# Reading a nanobody interface, one mutant at a time

The target is a PadR-like transcriptional regulator from Thomasclavelia, a member of a family of bacterial proteins that control gene expression; the sequence shown may be one domain of it. The binder is a nanobody, a single antibody domain. Its residues are numbered sequentially along the chain, not by an antibody scheme.

Target sequence: MAREQYQRLTEPMFYLLLTVIEENHGYAMMQDIQMLSHNRVKVGNGTMYNLLDRFMNDGIIELTGVEARKKYYKITSKGLELLKQERRLLKQQIDDSDFLEK

Starting nanobody sequence: EVQLVESGGGLVQAGGSLRLSCAASGSISNFVVMGWYRQAPGKQRVVVASISSGGTTYYSNSVKGRFTISRDNAKNTVYLQMNSLKPEDTAVYYCWLFLRSGRSYWGQGTQVTVSS

Structure prediction before any mutation:
Amino acid sequence: MAREQYQRLTEPMFYLLLTVIEENHGYAMMQDIQMLSHNRVKVGNGTMYNLLDRFMNDGIIELTGVEARKKYYKITSKGLELLKQERRLLKQQIDDSDFLEK
Amino acid sequence: EVQLVESGGGLVQAGGSLRLSCAASGSISNFVVMGWYRQAPGKQRVVVASISSGGTTYYSNSVKGRFTISRDNAKNTVYLQMNSLKPEDTAVYYCWLFLRSGRSYWGQGTQVTVSS
């Protein structure tokens, strides 16, 4: 029986995972999150480090290398499944609330 | 692999206009977001404007009403029309692109200098 441990991703988690579908590093990820979200989502260094550590511990992302003192990360298949699940839930909510658009 | 080439920068007097172009050398049919950020001397890079594949736009408060971002999908190009330019708009302007592959790209930048 599956537990609902990762029932939902927060908005910062969602955008962070988008930025590591291809290999990426912390500073570039912060910039990509800002641009992708049209400057709505900003993740500071402390929050970024905490999310990266948690995601690595949970097998959602993996460290793929270190080059020029930068740590590089990439999403795992588990992480991609969580991201796709969140996307499906968001789509359901949009569909369920379609009557709000006139 | 995609290369981004900015053009249209230069020197202009306050109140003038410039149009920046960012042409992609490879296919961007699967782009998610394109946009511009700028960096003034000694300052951090800041987002100026962005546009999604669905047409949603964002403008920073400092440029809203003066700048317009647009794209020509057939030419794989994004534009930044800059009107009513102020000395505060002086910066290096960088084009940025994010593809559905999850890969981002940016160009080498183009200098915009607004004299008073």

Everything said here about structure and binding comes from computational prediction, not from measurement.

The modelled site combines helix and loop on the target. Met35 and Leu36 offer hydrophobic surface, His38 and Asn39 form a polar edge beside them, and Asp32 and Glu22 bring negative charge. In the nanobody, CDR1 places Val33 against Leu36 and His38. CDR2 supplies Ser50, which hydrogen-bonds to His38, and Tyr58, which covers His38 and Asn39. CDR3 contributes Trp96, Phe98, Arg103 and Ser104. Framework residues Tyr37 and Val47 rest on Met35, and Trp106 lies on Gln31.

Each mutant below is compared with the parent sequence, meaning the best design so far. As you read, try to guess each outcome from the contacts.

## 1. Four mutations in CDR3

This mutant has serine in place of Trp96, arginine in place of Ser101, aspartate in place of Gly102 and tyrosine in place of Arg103. In the parent sequence, Trp96 hydrogen-bonds to the target's Asp32 and lies across Asp32, Met35 and Leu36. Arg103 forms a salt bridge with Glu22, while Ser101 and Gly102 only graze Ile21 and Glu22.

The mutant comes out far behind in the prediction, so the parent sequence stands. The model no longer places the nanobody reliably, and no new contacts can be read. Losing a large aromatic residue and a positive charge together probably hurts, but this mutant cannot divide the blame among its four mutations.

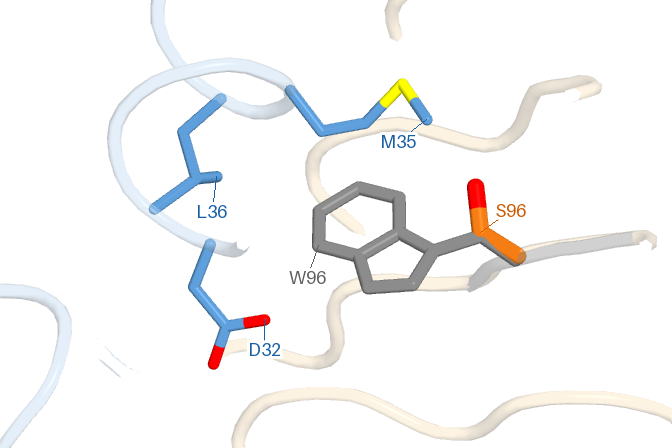
Serine in place of the nanobody's Trp96, laid onto the earlier design's pose, near target residues Asp32, Met35 and Leu36; the old side chain is gray, the new one orange and the target's residues blue. In every panel, a dashed line is a polar contact in that particular model; the text goes by what most predictions agree on, which may be fewer bonds.

## 2. Glycine in place of Ser50

Ser50 sits in CDR2 and hydrogen-bonds to the target's His38. Glycine has no side chain with which to do the same.

By the score, this mutant is inferior, and the parent sequence is kept. Gly50 makes only slight contact with Met35, and the bond to His38 is gone. Ser104, over in CDR3, also loses its hydrogen bond to Asp32. The likely cause is the missing hydroxyl group.

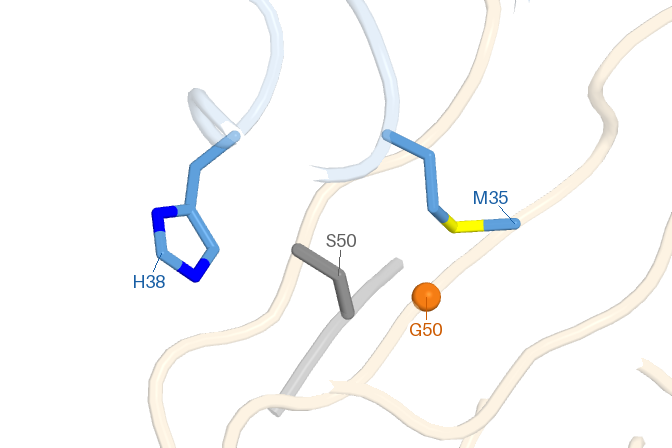
Glycine in place of the nanobody's Ser50, with target residues Met35 and His38.

## 3. Leucine in place of Phe98

Phe98, in CDR3, lies against the target's Leu36. Leucine is also hydrophobic, but it is smaller and has no aromatic ring.

The mutation is predicted to diminish binding severely, and it is not carried forward. No dependable pose comes back, so the fate of the Leu36 contact is unknown. Since both residues are hydrophobic, the size and flatness of the ring may be what matters.

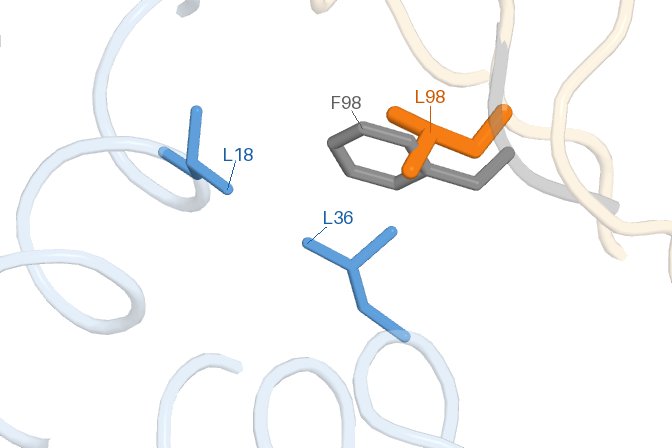
Leucine in place of the nanobody's Phe98, with target residues Leu18 and Leu36.

## 4. Alanine in place of Gly102

Gly102 is near the tip of CDR3, where it just reaches the target's Ile21 and Glu22. Alanine adds a single methyl group.

Predicted binding is improved, and Ala102 joins the parent sequence. The new side chain rests on Ile21, and Tyr37 in the framework now also packs against Gln31. A small hydrophobic group meeting a hydrophobic isoleucine is a plausible reason for the gain.

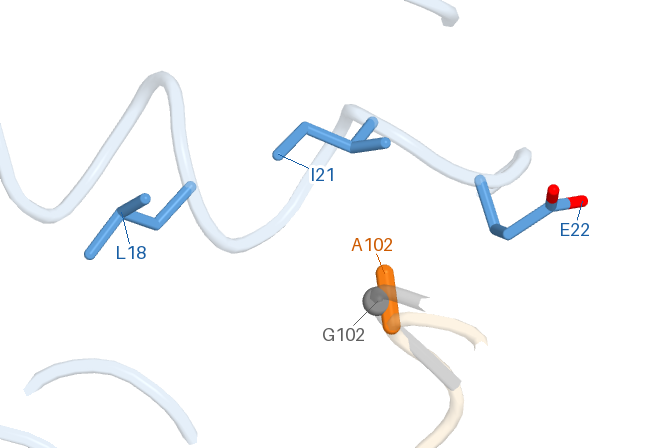
Alanine in place of the nanobody's Gly102, with target residues Leu18, Ile21 and Glu22.

## 5. Alanine in place of Gly35

Here the same exchange is made at the end of CDR1. Gly35 has only slight contact with the target's Met35.

This time the predicted effect is strongly negative, and glycine stays. The complex is not modelled with confidence, so there is no new contact to inspect. Perhaps there is little room here even for a methyl group, though the contacts cannot confirm it.

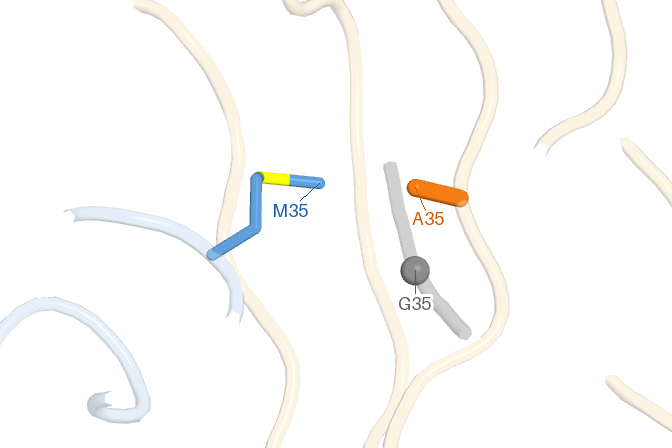
Alanine in place of the nanobody's Gly35, with target residue Met35.

## 6. Valine in place of Ser104

Ser104 belongs to CDR3 and hydrogen-bonds to the target's Asp32. Valine is somewhat larger and entirely nonpolar.

The mutant falls far behind the parent sequence in the prediction and is set aside. Its pose is too uncertain to interpret. Valine's side chain cannot hydrogen-bond, which leaves the charged Asp32 without that partner; this is the probable weakness.

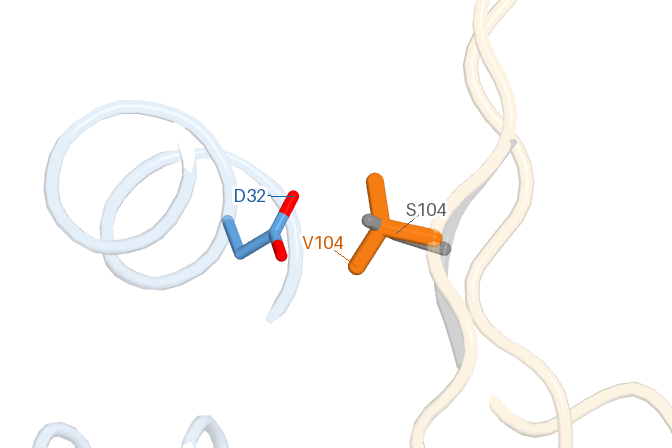
Valine in place of the nanobody's Ser104, laid onto the earlier design's pose, with target residue Asp32.

## 7. Four mutations across the three CDRs

This mutant combines isoleucine in place of Val33, leucine in place of Gly35, isoleucine in place of Thr56 and tryptophan in place of Arg103. Val33 packs against the target's Leu36 and His38, Gly35 grazes Met35, and Thr56 grazes His38. Arg103 packs on Glu22 and forms a salt bridge with it.

The combination is inferior by a wide margin, and none of it is kept. There are gains: Leu35 packs on Met35, Val47 reaches His38, and the backbone of Arg45 hydrogen-bonds to Gln34 and Asn39. But Ile33 now has only slight contact, and Ile56 and Trp103 have no steady contact at all. Tyr37 loses its contacts with Gln31, and Tyr58 its hydrogen bond to Asn39. The lost charge pairing at Glu22 may contribute, but the four effects cannot be separated.

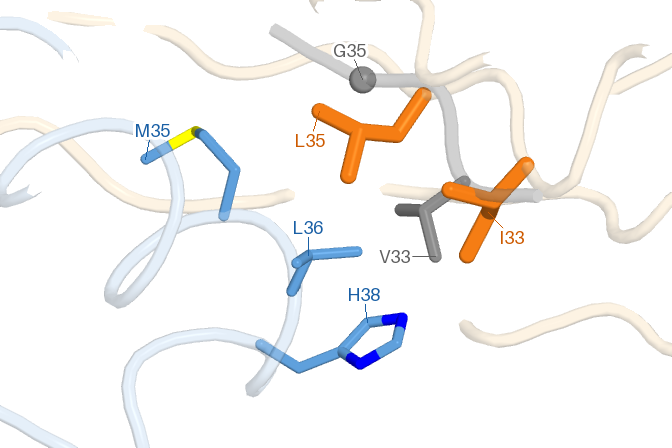
Isoleucine in place of the nanobody's Val33 and leucine in place of its Gly35, with target residues Met35, Leu36 and His38.

## 8. Tyrosine in place of Arg103

This mutation was part of the first mutant and is now tried alone. Arg103 still packs on the target's Glu22 and pairs with its charge.

Predicted binding is greatly reduced, and arginine remains. The model gives no trustworthy placement for Tyr103. Tyrosine is large enough to make contact but has no positive charge to offer Glu22, which is the likeliest explanation.

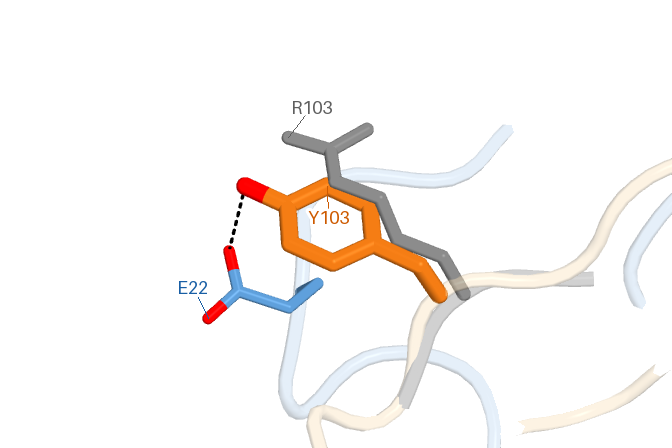
Tyrosine in place of the nanobody's Arg103, with target residue Glu22.

## 9. Four mutations in CDR1, CDR2 and CDR3

The mutations are glutamate in place of Gly35, methionine in place of Ser52, tryptophan in place of Tyr58 and threonine in place of Arg103. Gly35 and Ser52 lightly touch the target's Met35 and His38, respectively. Tyr58 packs on His38 and Asn39 and hydrogen-bonds to Asn39, while Arg103 holds Glu22.

The mutant comes out far behind, leaving the parent sequence unchanged. No reliable interface is predicted. Threonine, like tyrosine before it, removes the positive charge facing Glu22, which may be part of the problem. The effects of Met52 and Trp58 remain unknown.

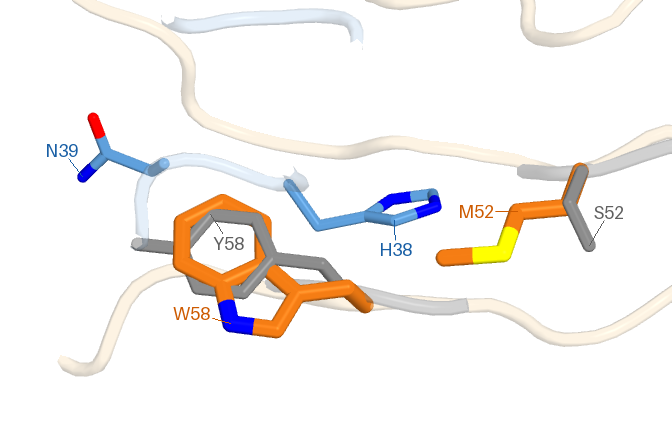
Tryptophan in place of the nanobody's Tyr58 and methionine in place of its Ser52, laid onto the earlier design's pose, with target residues His38 and Asn39.

## 10. Arginine in place of Tyr58

Tyr58 is now changed by itself. In CDR2, it covers the target's His38 and Asn39 and hydrogen-bonds to Asn39. Arginine is long and can hydrogen-bond, but it is charged and not aromatic.

The mutation is predicted to weaken binding by a large margin, so Tyr58 stays. The pose cannot be trusted in detail. Losing the aromatic surface beside His38 is a reasonable suspect.

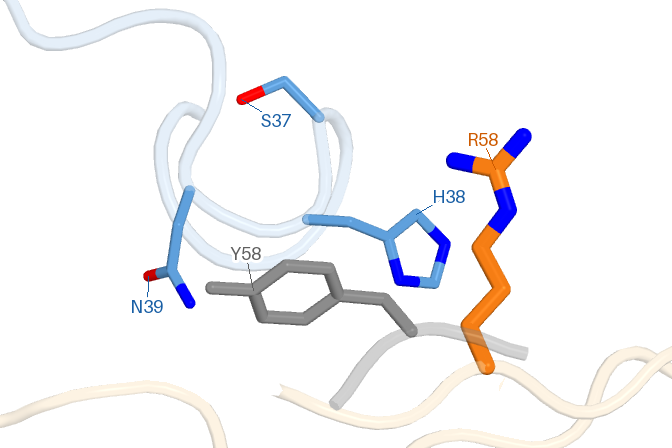
Arginine in place of the nanobody's Tyr58, with target residues Ser37, His38 and Asn39.

## 11. Serine in place of Ile51

Ile51, in CDR2, only brushes the target's His38. Serine is smaller and polar.

This mutant is superior by the score, and Ser51 enters the parent sequence alongside Ala102. Ser51 itself touches His38 as lightly as isoleucine did, but nearby Thr56 now packs on that histidine. A smaller side chain may let its neighbor settle closer, though the contacts offer only modest support for this.

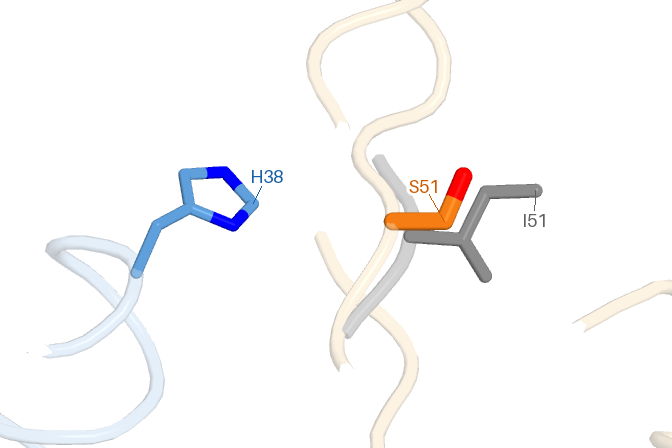
Serine in place of the nanobody's Ile51, with target residue His38.

## 12. Four mutations in CDR1 and CDR2

This mutant has serine in place of Val33, glutamate in place of Ser51, phenylalanine in place of Thr56 and isoleucine in place of Thr57. Val33 packs on the target's Leu36 and His38, Ser51 grazes His38, Thr56 packs on His38, and Thr57 has no steady contact with the target.

The mutant comes out ahead in the prediction, and all four mutations are carried forward. Ser33 touches Met35, Leu36 and His38 only lightly, and Glu51 is no closer to His38 than serine was. Phe56 packs on His38, and Ile57 still has no steady contact. Elsewhere, Arg45 gains packing and a hydrogen bond with Tyr27, while Tyr37 loses its hydrogen bond to the backbone of Gln31. The new Arg45 contacts may help, but no single mutation can take the credit.

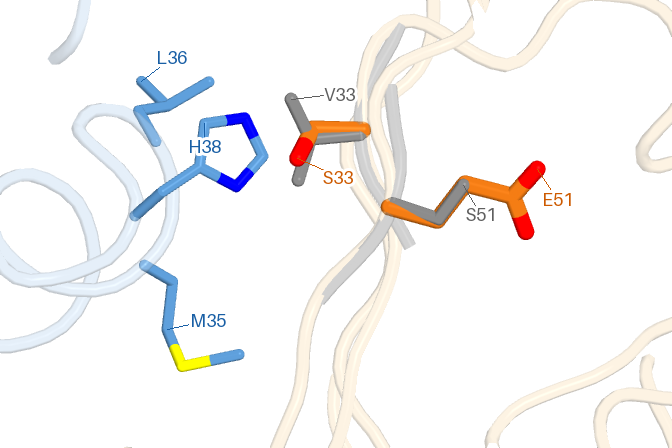
Serine in place of the nanobody's Val33 and glutamate in place of its Ser51, with target residues Met35, Leu36 and His38.

## 13. Lysine in place of Ser101

Ser101 is in CDR3 and barely meets the target's Glu22. Lysine brings a positive charge toward that negative residue.

Even so, the predicted effect is negative, and serine is retained. Lys101 gets no more than a light touch on Glu22, while Arg103 loses its packing there. Two positive side chains so close together may interfere with each other.

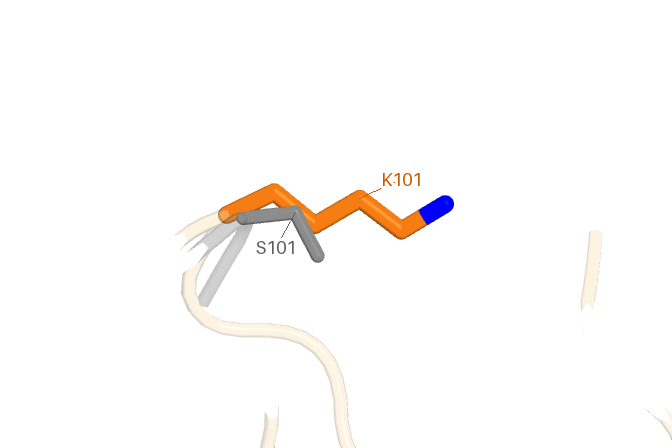
Lysine in place of the nanobody's Ser101, with no target residue close enough to be drawn.

## 14. Leucine in place of Ser50

Ser50 still hydrogen-bonds to the target's His38. Leucine is bulkier and nonpolar.

Predicted binding drops sharply, and the parent sequence is unchanged. No confident arrangement emerges for Leu50. As with glycine, the hydroxyl group is missing; leucine's added bulk may make matters worse.

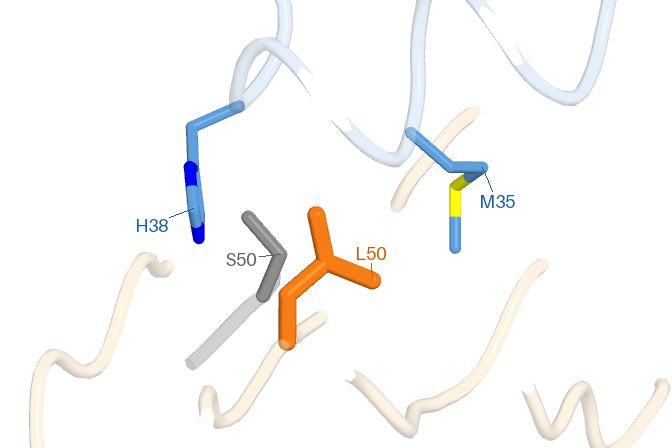
Leucine in place of the nanobody's Ser50, with target residues Met35 and His38.

## 15. Threonine in place of Phe56

This mutation restores the original residue at one position while keeping the other changes. Phe56, in CDR2, packs on the target's His38.

The mutant is inferior by the score, so phenylalanine is kept. Thr56 also packs on His38, so the type of contact survives. Threonine simply has less surface to offer than an aromatic ring, which may account for the difference.

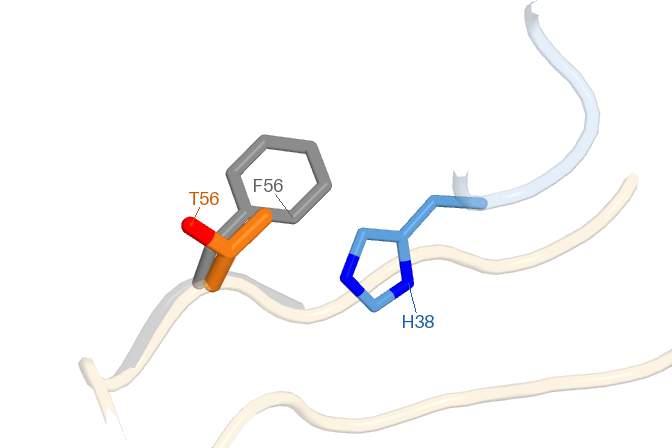
Threonine in place of the nanobody's Phe56, with target residue His38.

## 16. Glycine in place of Ser50, in the newer parent sequence

The second mutant's change is repeated now that the surrounding CDR2 residues differ. Ser50 has kept its hydrogen bond to the target's His38.

Again the mutant comes out behind, and serine stays. Gly50 just touches His38 and forms no hydrogen bond. The loss of that bond remains the simplest explanation in both settings.

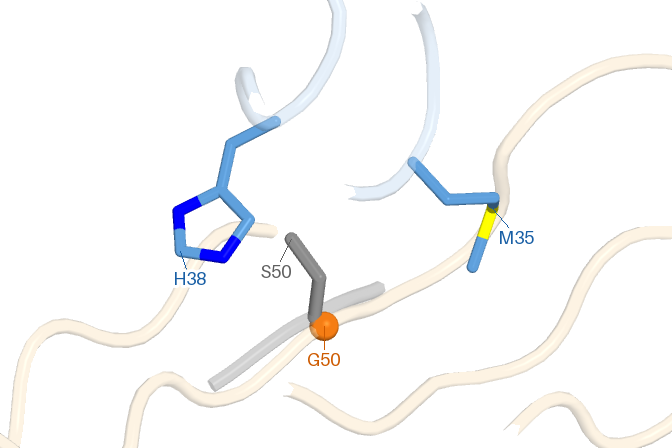
Glycine in place of the nanobody's Ser50 in the newer parent sequence, with target residues Met35 and His38.

## 17. Threonine in place of Glu51

Glu51, in CDR2, has only slight contact with the target's His38. Threonine is shorter and uncharged.

Predicted binding is essentially unchanged, and Glu51 is retained. Thr51 touches His38 just as lightly. With so little contact on either side of the change, the negative charge seems to add little here.

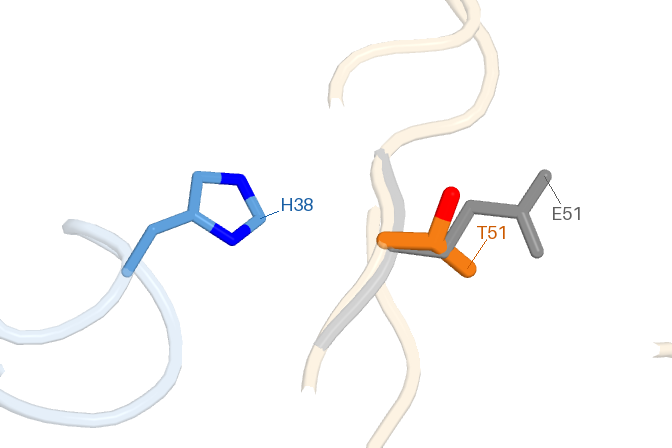
Threonine in place of the nanobody's Glu51, with target residue His38.

## The best design

The best design is the parent sequence from the twelfth mutant. It differs from the start by Ser33, Glu51, Phe56, Ile57 and Ala102, and it is predicted to be far better, with a confidently modelled interface.

Final nanobody sequence: EVQLVESGGGLVQAGGSLRLSCAASGSISNFVSMGWYRQAPGKQRVVVASESSGGFIYYSNSVKGRFTISRDNAKNTVYLQMNSLKPEDTAVYYCWLFLRSARSYWGQGTQVTVSS

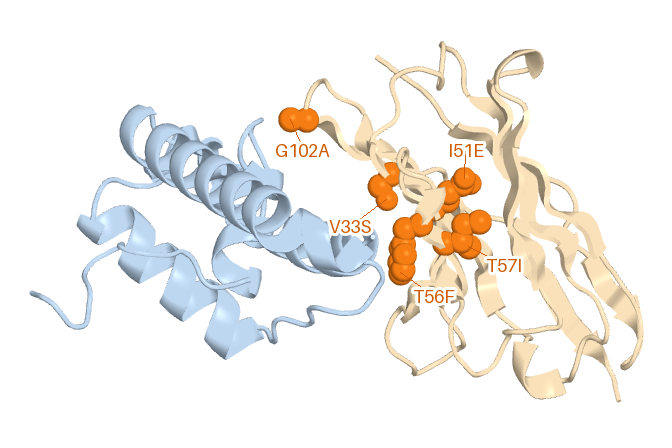
The whole final complex, with the target in pale blue, the nanobody in pale orange and the side chains that differ from the start as orange spheres.

## What this target wants from a binder

The predictions favor an aromatic CDR3 core. Phe98 belongs against the target's Leu36, and even leucine is a poor substitute. Trp96 spans Asp32, Met35 and Leu36, and is best kept, although its replacement was tested only alongside other mutations.

Polar partners matter around that core. Position 104 favors serine, which can hydrogen-bond to Asp32, over valine. Position 50 favors serine, facing His38, over both glycine and leucine. Position 103 favors arginine near Glu22: tyrosine alone is much worse, and tryptophan and threonine appear only in failing combinations. An extra positive charge at position 101 does not help.

Over His38 and Asn39, the predictions favor tyrosine at position 58 and phenylalanine rather than threonine at position 56. At position 102, alanine suits Ile21 better than glycine does. Position 35 should stay glycine, since even alanine is predicted to be costly. Position 51 is more forgiving: serine improves on isoleucine, and glutamate and threonine score alike. The value of Ser33 and Ile57 is unresolved, because neither was tested alone.